Q: Which surface of the target does the binder cover?

A: The target is a sigma 54 modulation/S30EA-like ribosomal protein from Umezawaea, possibly just one domain of it. The site takes in a strand near the start of the chain, the following loop, the beginning of a helix and part of another strand. Every structure and outcome here is computed, and none comes from a binding experiment.

Q: These are the starting sequences.

Target: MRHAGQNVIENVQVSLTSKVPGNARDYAVAKIAPLARYAPGSVDLAAVRLTTTAGRRARPLVVAHARLTVNGAGLNAEVTASTYTEAIDQLHDRMRDLLLKSHD

Binder, a 93-residue minibinder: MKVKFQIPKEQLKNTQRLVSELLDLADKRGLDIEVTFTVKARKGGVADVEIEVEGASPNADPEEVKRKILEYAANPSDVEKVADEILDILQGQ

Backbone model:
């Protein structure tokens, strides 16, 4: 019997390069772990990676990628934004939409 | 390099702060490292923690890094000093 009341993702992996402020991890966990509530099953792993687009002529941008493993199947999204908070917020919204759509 | 350990959940904030300082100091040194911090919450008030560092010297001793992290997590001190010491180890010193 699947536990329908999973409130947070228990197994969270966050990867940061040294060019991303270290405080970004706490923000990523806070925004991504609650996505469990939108999943059609248990989320076995959430993996989030934050990098920058080094070497661009424009100001550096933050690239945020997430992979959620739901009942053994992967859902992925990637966003690019000017700050890590904006990138993570957009990533959260994208993953939520993907999770809700996976019910269909 | 990869280190694994289990700590009380109340020590997670200390570990997170140390890794955050480590990344900030690595940036100040001009070092390109990537830290993967995996936390799995367990029943009984503990968490499984895995920290993987890409970009560490092959001479870096993972057991020494683990020891310093565990010592800080249990009894926080000067976070900048501990992070500097860990970076020295990661660079093979």
């Amino acid at each position: 019997m699947r536990h329908a009341g999973q409130n947070v993702i228990e197994n969270v992996q966050v990867s940061l390069t040294s060019k991303v402020p270290g405080n970004a991890r706490d923000y990523a966990v806070a925004k991504i772990a609650p996505l469990a509530r939108y999943a059609p099953g248990s989320v076995d792993l959430a993996a989030v990676r934050l990098t920058t687009t080094a070497g661009r002529r424009a100001r550096p941008l933050v690239v945020a990628h997430a992979r959620l493993t739901v009942n053994g199947a992967g859902l992925n999204a990637e966003v690019t934004a000017s700050t890590y908070t904006e990138a993570i917020d957009q990533l959260h919204d994208r993953m939520r939409d993907l999770l809700l759509k996976s019910h269909d | 390099m990869k280190v694994k350990f289990q700590i009380p959940k109340e020590q997670l904030k200390n570990t997170q702060r140390l890794v955050s300082e480590l990344l900030d100091l690595a940036d100040k040194r001009g070092l390109d490292i990537e830290v993967t911090f995996t936390v799995k919450a367990r029943k009984g008030g503990v968490a499984d923690v895995e920290i993987e560092v890409e970009g560490a010297s092959p001479n870096a001793d993972p057991e020494e890094v683990k020891r310093k992290i565990l010592e800080y997590a249990a009894n926080p001190s000067d976070v900048e000093k501990v992070a500097d010491e860990i970076l020295d180890i990661l660079q093979g010193q």

What do the binder mutations L23P and K40E do?

A: The predicted effect is negative. Neither this design nor the start has a reliable placement on the target, so contacts offer no explanation. Proline may disturb the binder's first helix, but K40E, on its second strand, could also contribute.

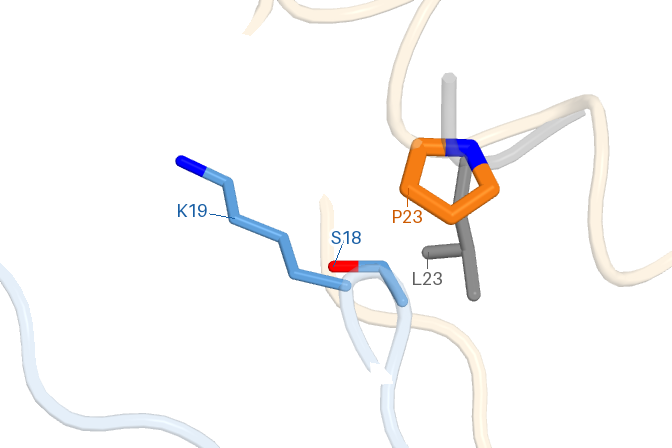
L23P near target S18 and K19, with the old binder laid onto the new pose; old side chains are gray, new ones orange and target residues blue. The close-ups each come from a single predicted structure, whose polar contacts are dashed; the text goes by what most predictions agree on, which may be fewer bonds.

Q: What about E34Y with T36N, on that second strand?

A: This pair has a negative predicted effect. The binding position remains uncertain, leaving no contacts to interpret, and the start is still the working design.

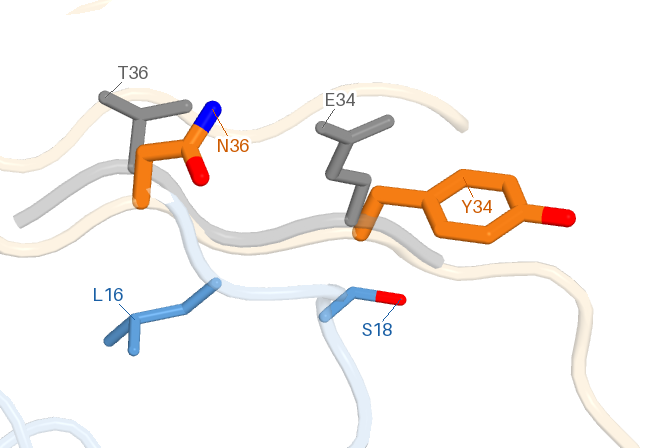
E34Y and T36N near target L16 and S18, with the old binder laid onto the new pose.

Q: And L25V with D27N, in the first helix?

A: The predicted effect is strongly positive, and this becomes the working design. The binder now has a defined pose, with its N27 against target S18, while V25 makes no consistent contact. Removing a charge beside the target loop may help, as may a smaller side chain within the binder; the two cannot be separated.

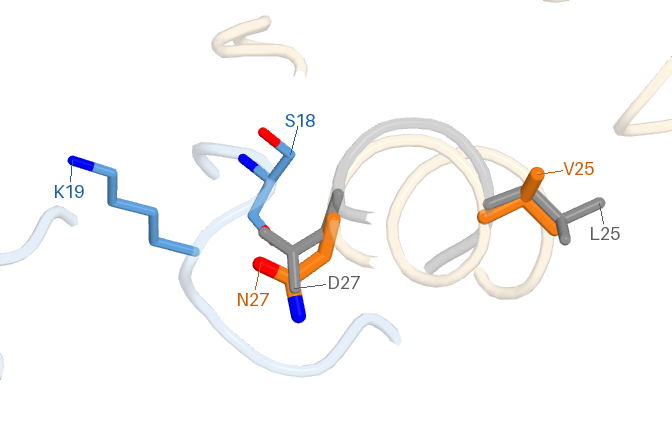
D27N and L25V, with target S18 and K19.

Q: How does F37L fare, on the second strand?

A: It has a large positive predicted effect and is carried forward. Like phenylalanine, leucine touches target R25 and makes a backbone hydrogen bond with target V14. The differences lie around it: binder V39 gains backbone pairing with target V12, binder T38 meets target Q13, and binder N27 bonds to the backbone of target S18, though binder S20 loses its bond to target N23. The smaller side chain probably lets the two strands lie together over a longer stretch.

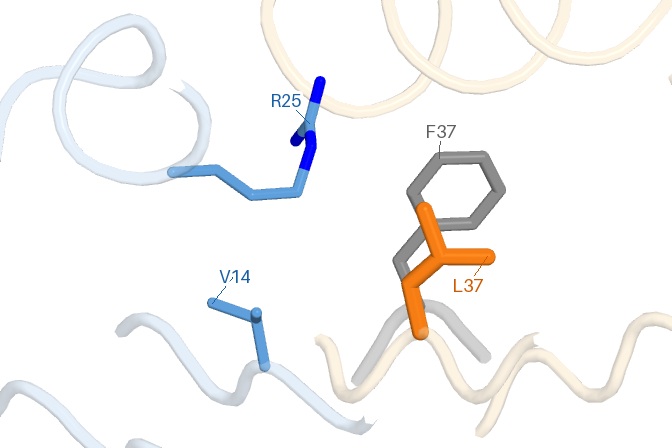
F37L, with target V14 and R25.

Q: Further along that strand, what do V39T and A41K do?

A: Their predicted effect is positive, and both join the working design. Binder T39 keeps the backbone bond to target V12, and K41, like alanine, only grazes target E10. Binder N27 loses its bond to target S18, and binder E34 its contact with target L16. These contacts do not explain the gain, or show which mutation supplies it.

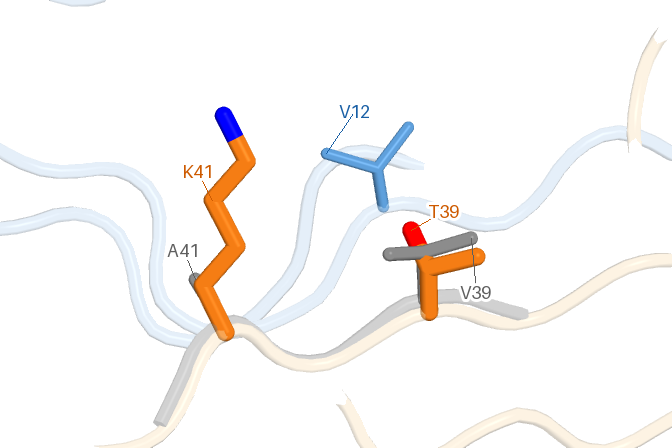
V39T and A41K, with target V12.

Q: What happens with K40N?

A: The effect is predicted to be negative. Both side chains rest against target N11, so no lost contact accounts for it. Lysine's length or charge may matter near the acidic target E10.

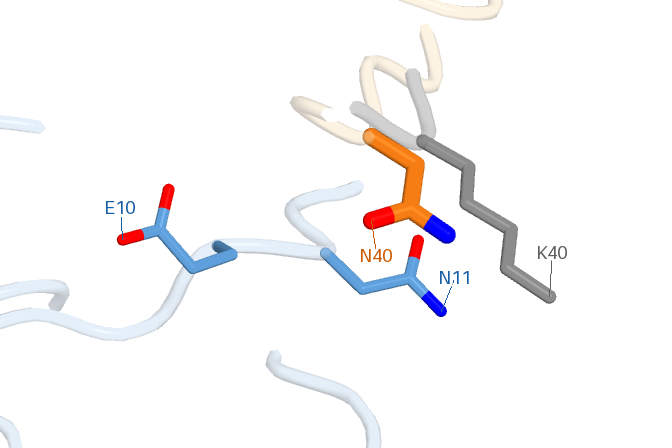
K40N, with target E10 and N11.

Q: And V35K, in the middle of the strand?

A: A strongly negative effect is predicted. Binder V35 pairs its backbone with target L16, whereas the lysine design has no dependable pose. Valine is branched and favors strands; a long, charged replacement may unsettle either the pairing or the binder's own fold.

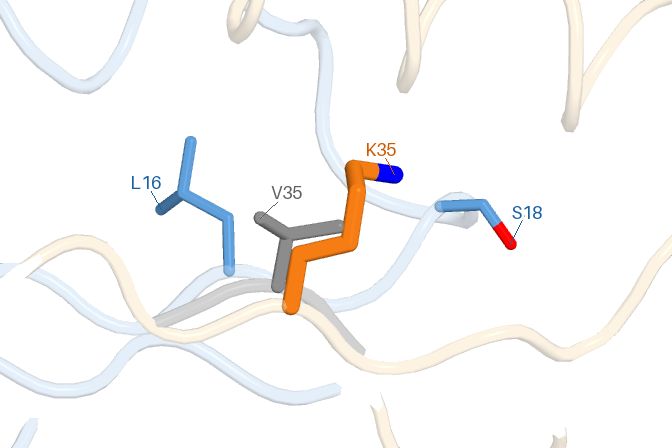
V35K laid onto the earlier design's pose, with target L16 and S18.

Q: What comes of E34D with T36Q?

A: Together they have a large negative predicted effect. In the working design, binder E34 lies against target T17 and forms a salt bridge with target R49, while binder T36 touches target Q13 and hydrogen-bonds to target S15. After the mutations, the binder cannot be placed with confidence. Aspartate may be too short for the bridge, and glutamine lacks threonine's strand-favoring branch, but neither is isolated.

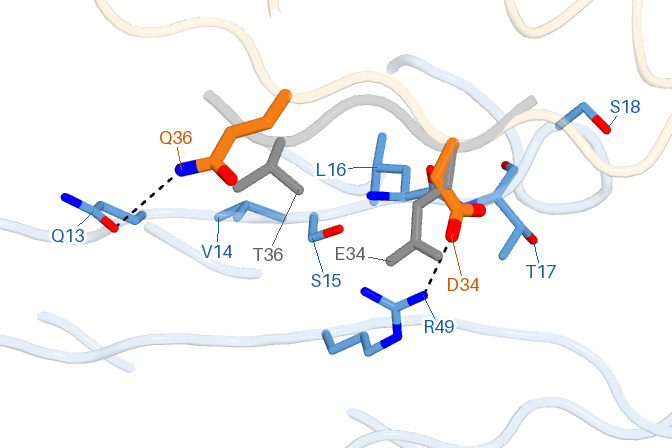
E34D and T36Q, with target Q13 through S18 and R49.

Q: Back in the first helix, what does Q16S do?

A: The predicted effect is about neutral, so the working design keeps Q16. Glutamine lies along target R25 and hydrogen-bonds to it, while serine only brushes target R25 and D26. That bond appears dispensable.

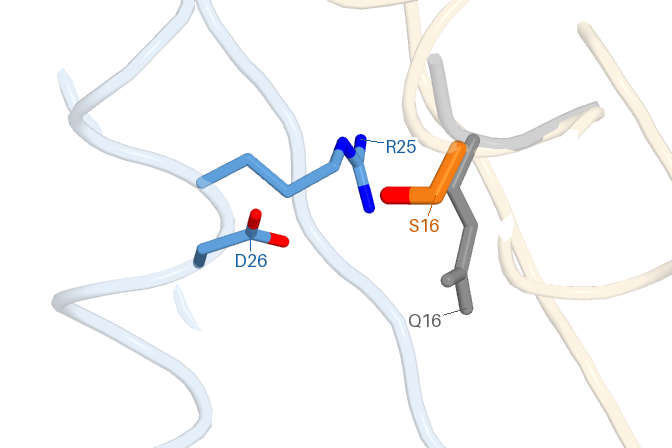
Q16S, with target R25 and D26.

Q: And Y72F, in the binder's second helix?

A: Essentially no change is predicted, and Y72 stays. Neither ring makes lasting contact with the target, which fits the hydroxyl mattering little.

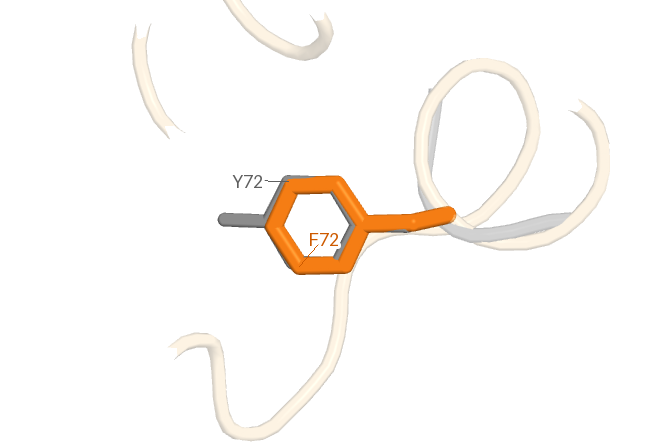
Y72F, with no target residue close enough to be drawn.

Q: How about L23K with L37F?

A: The predicted effect is sharply negative. Binder L23 nestles against target L16, S18 and G22, and binder L37 pairs with target V14; the new design loses any trustworthy pose. Lysine brings charge to a snug, partly hydrophobic spot, and phenylalanine reverses an earlier gain, so either or both could be responsible.

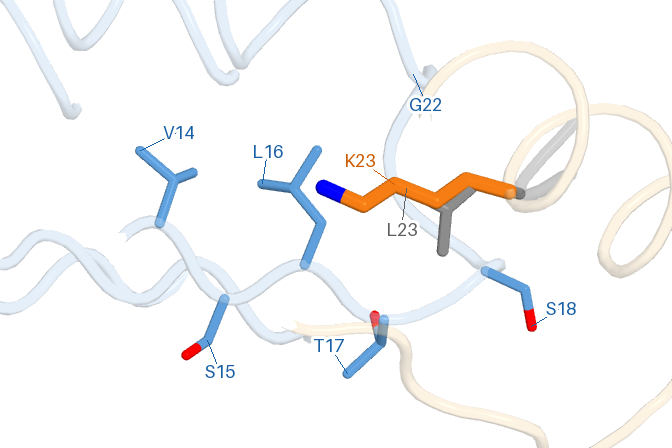
L23K laid onto the earlier design's pose, with target V14 through S18 and G22.

Q: What does E34Y do when paired with K40Q?

A: This combination is strongly negative in the predictions. Binder Y34 spreads over target S15, L16, T17, R49 and T51, but replaces the salt bridge to R49 with a hydrogen bond. Binder Q40 lets go of target N11, binder T38 slips off target Q13, and binder T39 no longer pairs with target V12. The ring's broader contact apparently cannot make up for the lost bridge and the loosened strand end.

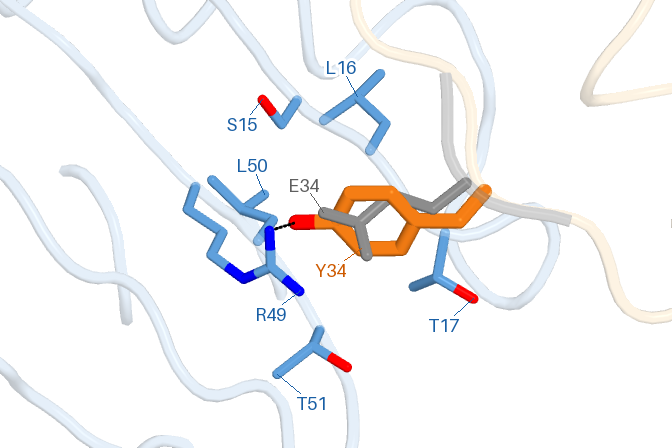
E34Y, with target S15, L16, T17 and R49 through T51.

Q: And E34K alone?

A: Its predicted effect is large and negative. Lysine still touches target T17, but the salt bridge disappears and a positive charge now sits near target R49. Binder N27 regains its bond to target S18 without rescuing the design. With the other substitutions at 34, this suggests a need for an acid with glutamate's reach.

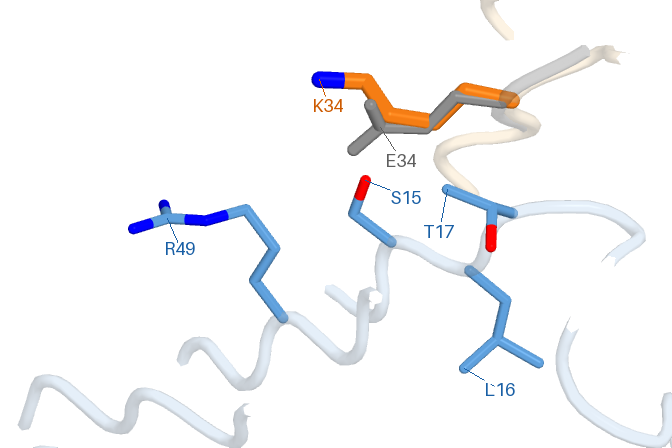
E34K, with target S15, L16, T17 and R49.

Q: What follows from D24R with K40R?

A: The predictions show a negative effect. Binder R40 keeps the contact with target N11 and adds a salt bridge to target E10. However, binder R24 gives up aspartate's hydrogen bond to the backbone of target G22, and binder L23 also leaves G22. Losses at the helix may outweigh the new bridge, though the value of R40 alone is unknown.

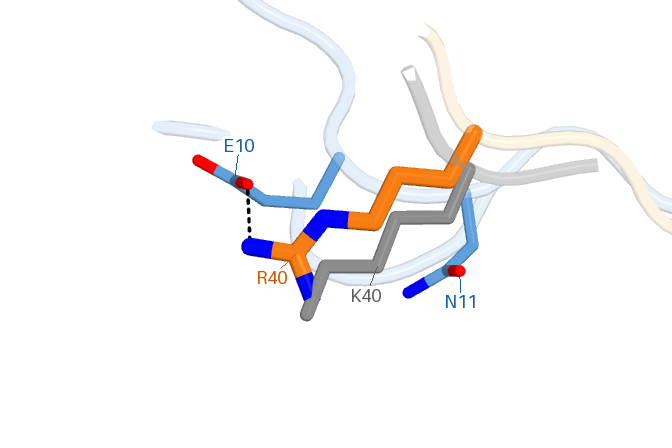
K40R, with target E10 and N11.

Q: What about S20L with A26G, both in the first helix?

A: The predicted effect is heavily negative. Binder S20 sits against target G22 and bonds to its backbone; leucine cannot make that side-chain bond and only skims target L16, R25 and D26. Binder L23 and D24 lose G22 too, shifting to target T17 and R25 respectively. Position 26 hardly reaches target S18 either way. Leucine's bulk may displace the helix, and glycine may destabilize it.

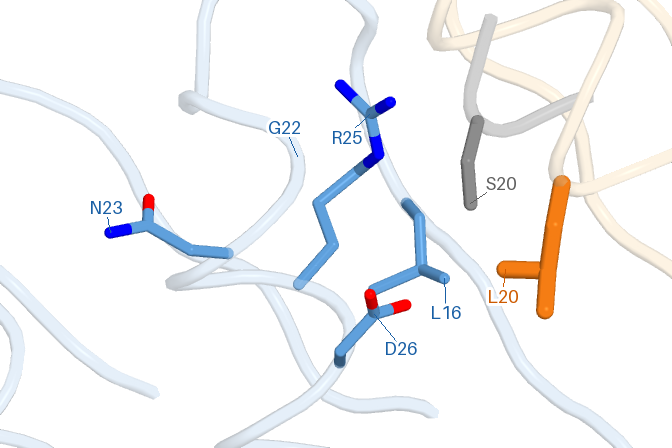
S20L, with target L16, G22, N23, R25 and D26.

Q: And Q16E with T38I?

A: Here the predicted effect is negative. Binder E16 trades a hydrogen bond for a salt bridge with target R25, but comes close to the like-charged target D26. Binder I38 still touches target Q13 without threonine's hydrogen bond, and binder T39 and K40 lose their hold on target V12 and N11. Charge repulsion and a loosened strand end are both plausible causes.

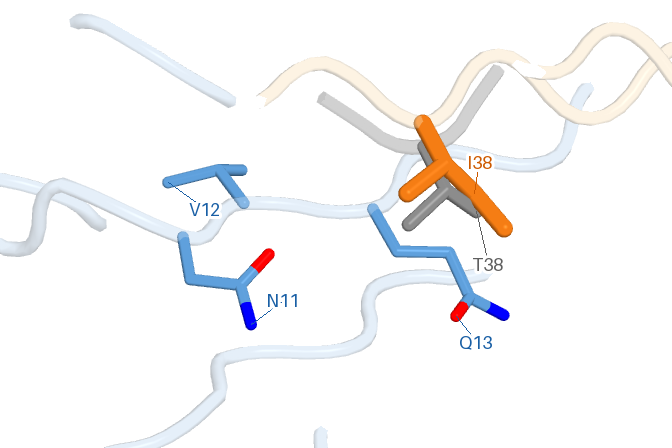
T38I, with target N11, V12 and Q13.

Q: What does D24Y do?

A: It has a negative predicted effect. Tyrosine finds no stable partner, the bond to target G22 goes, and binder L23 again leaves G22, although binder N27 bonds to target S18. Since arginine at 24 comes with the same losses, the short aspartate probably helps hold the two helices together.

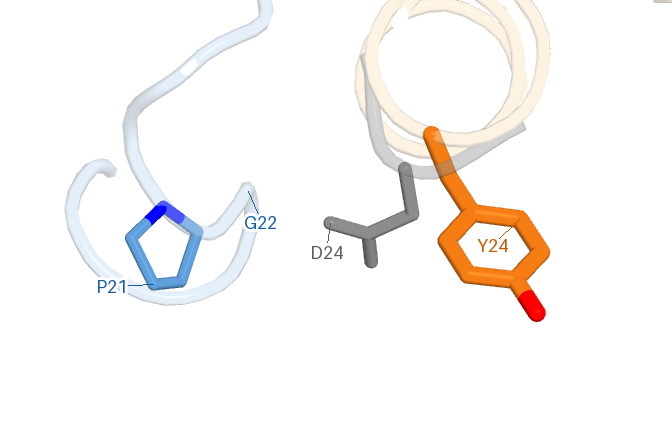
D24Y, with target P21 and G22.

Q: Which design is best overall?

A: The one carrying L25V, D27N, F37L, V39T and A41K. Its predicted binding is far better than the start's, and its interface is modelled with confidence.

Final binder: MKVKFQIPKEQLKNTQRLVSELLDVANKRGLDIEVTLTTKKRKGGVADVEIEVEGASPNADPEEVKRKILEYAANPSDVEKVADEILDILQGQ

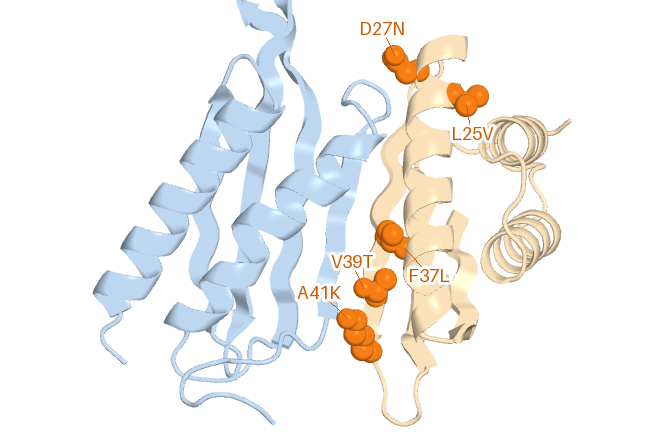
The final complex, with the target pale blue, the binder pale orange and side chains that differ from the start as orange spheres.

Q: What does this target want from a binder?

A: The predictions favor a strand paired along the target's own, with binder I33, V35, L37 and T39 making backbone bonds to target S18, L16, V14 and V12. Valine beats lysine at 35, and leucine beats phenylalanine at 37. Between these, they favor glutamate at 34 for target R49 and lysine over asparagine at 40, beside target N11. Threonines at 36 and 38 supply hydrogen bonds to target S15 and Q13.

In the binder's helix, the predictions favor small polar residues at 20 and 24 bonding to the backbone of target G22, leucine at 23 against target L16, and asparagine at 27 by target S18. The evidence for 20, 23, 27, 36 and 38 comes only from paired mutations. Position 16 tolerates serine, and 72 phenylalanine. The things to avoid are positive charge at 34 or 35, bulk near target G22, and changes that loosen the strand pairing, even when they add a contact elsewhere.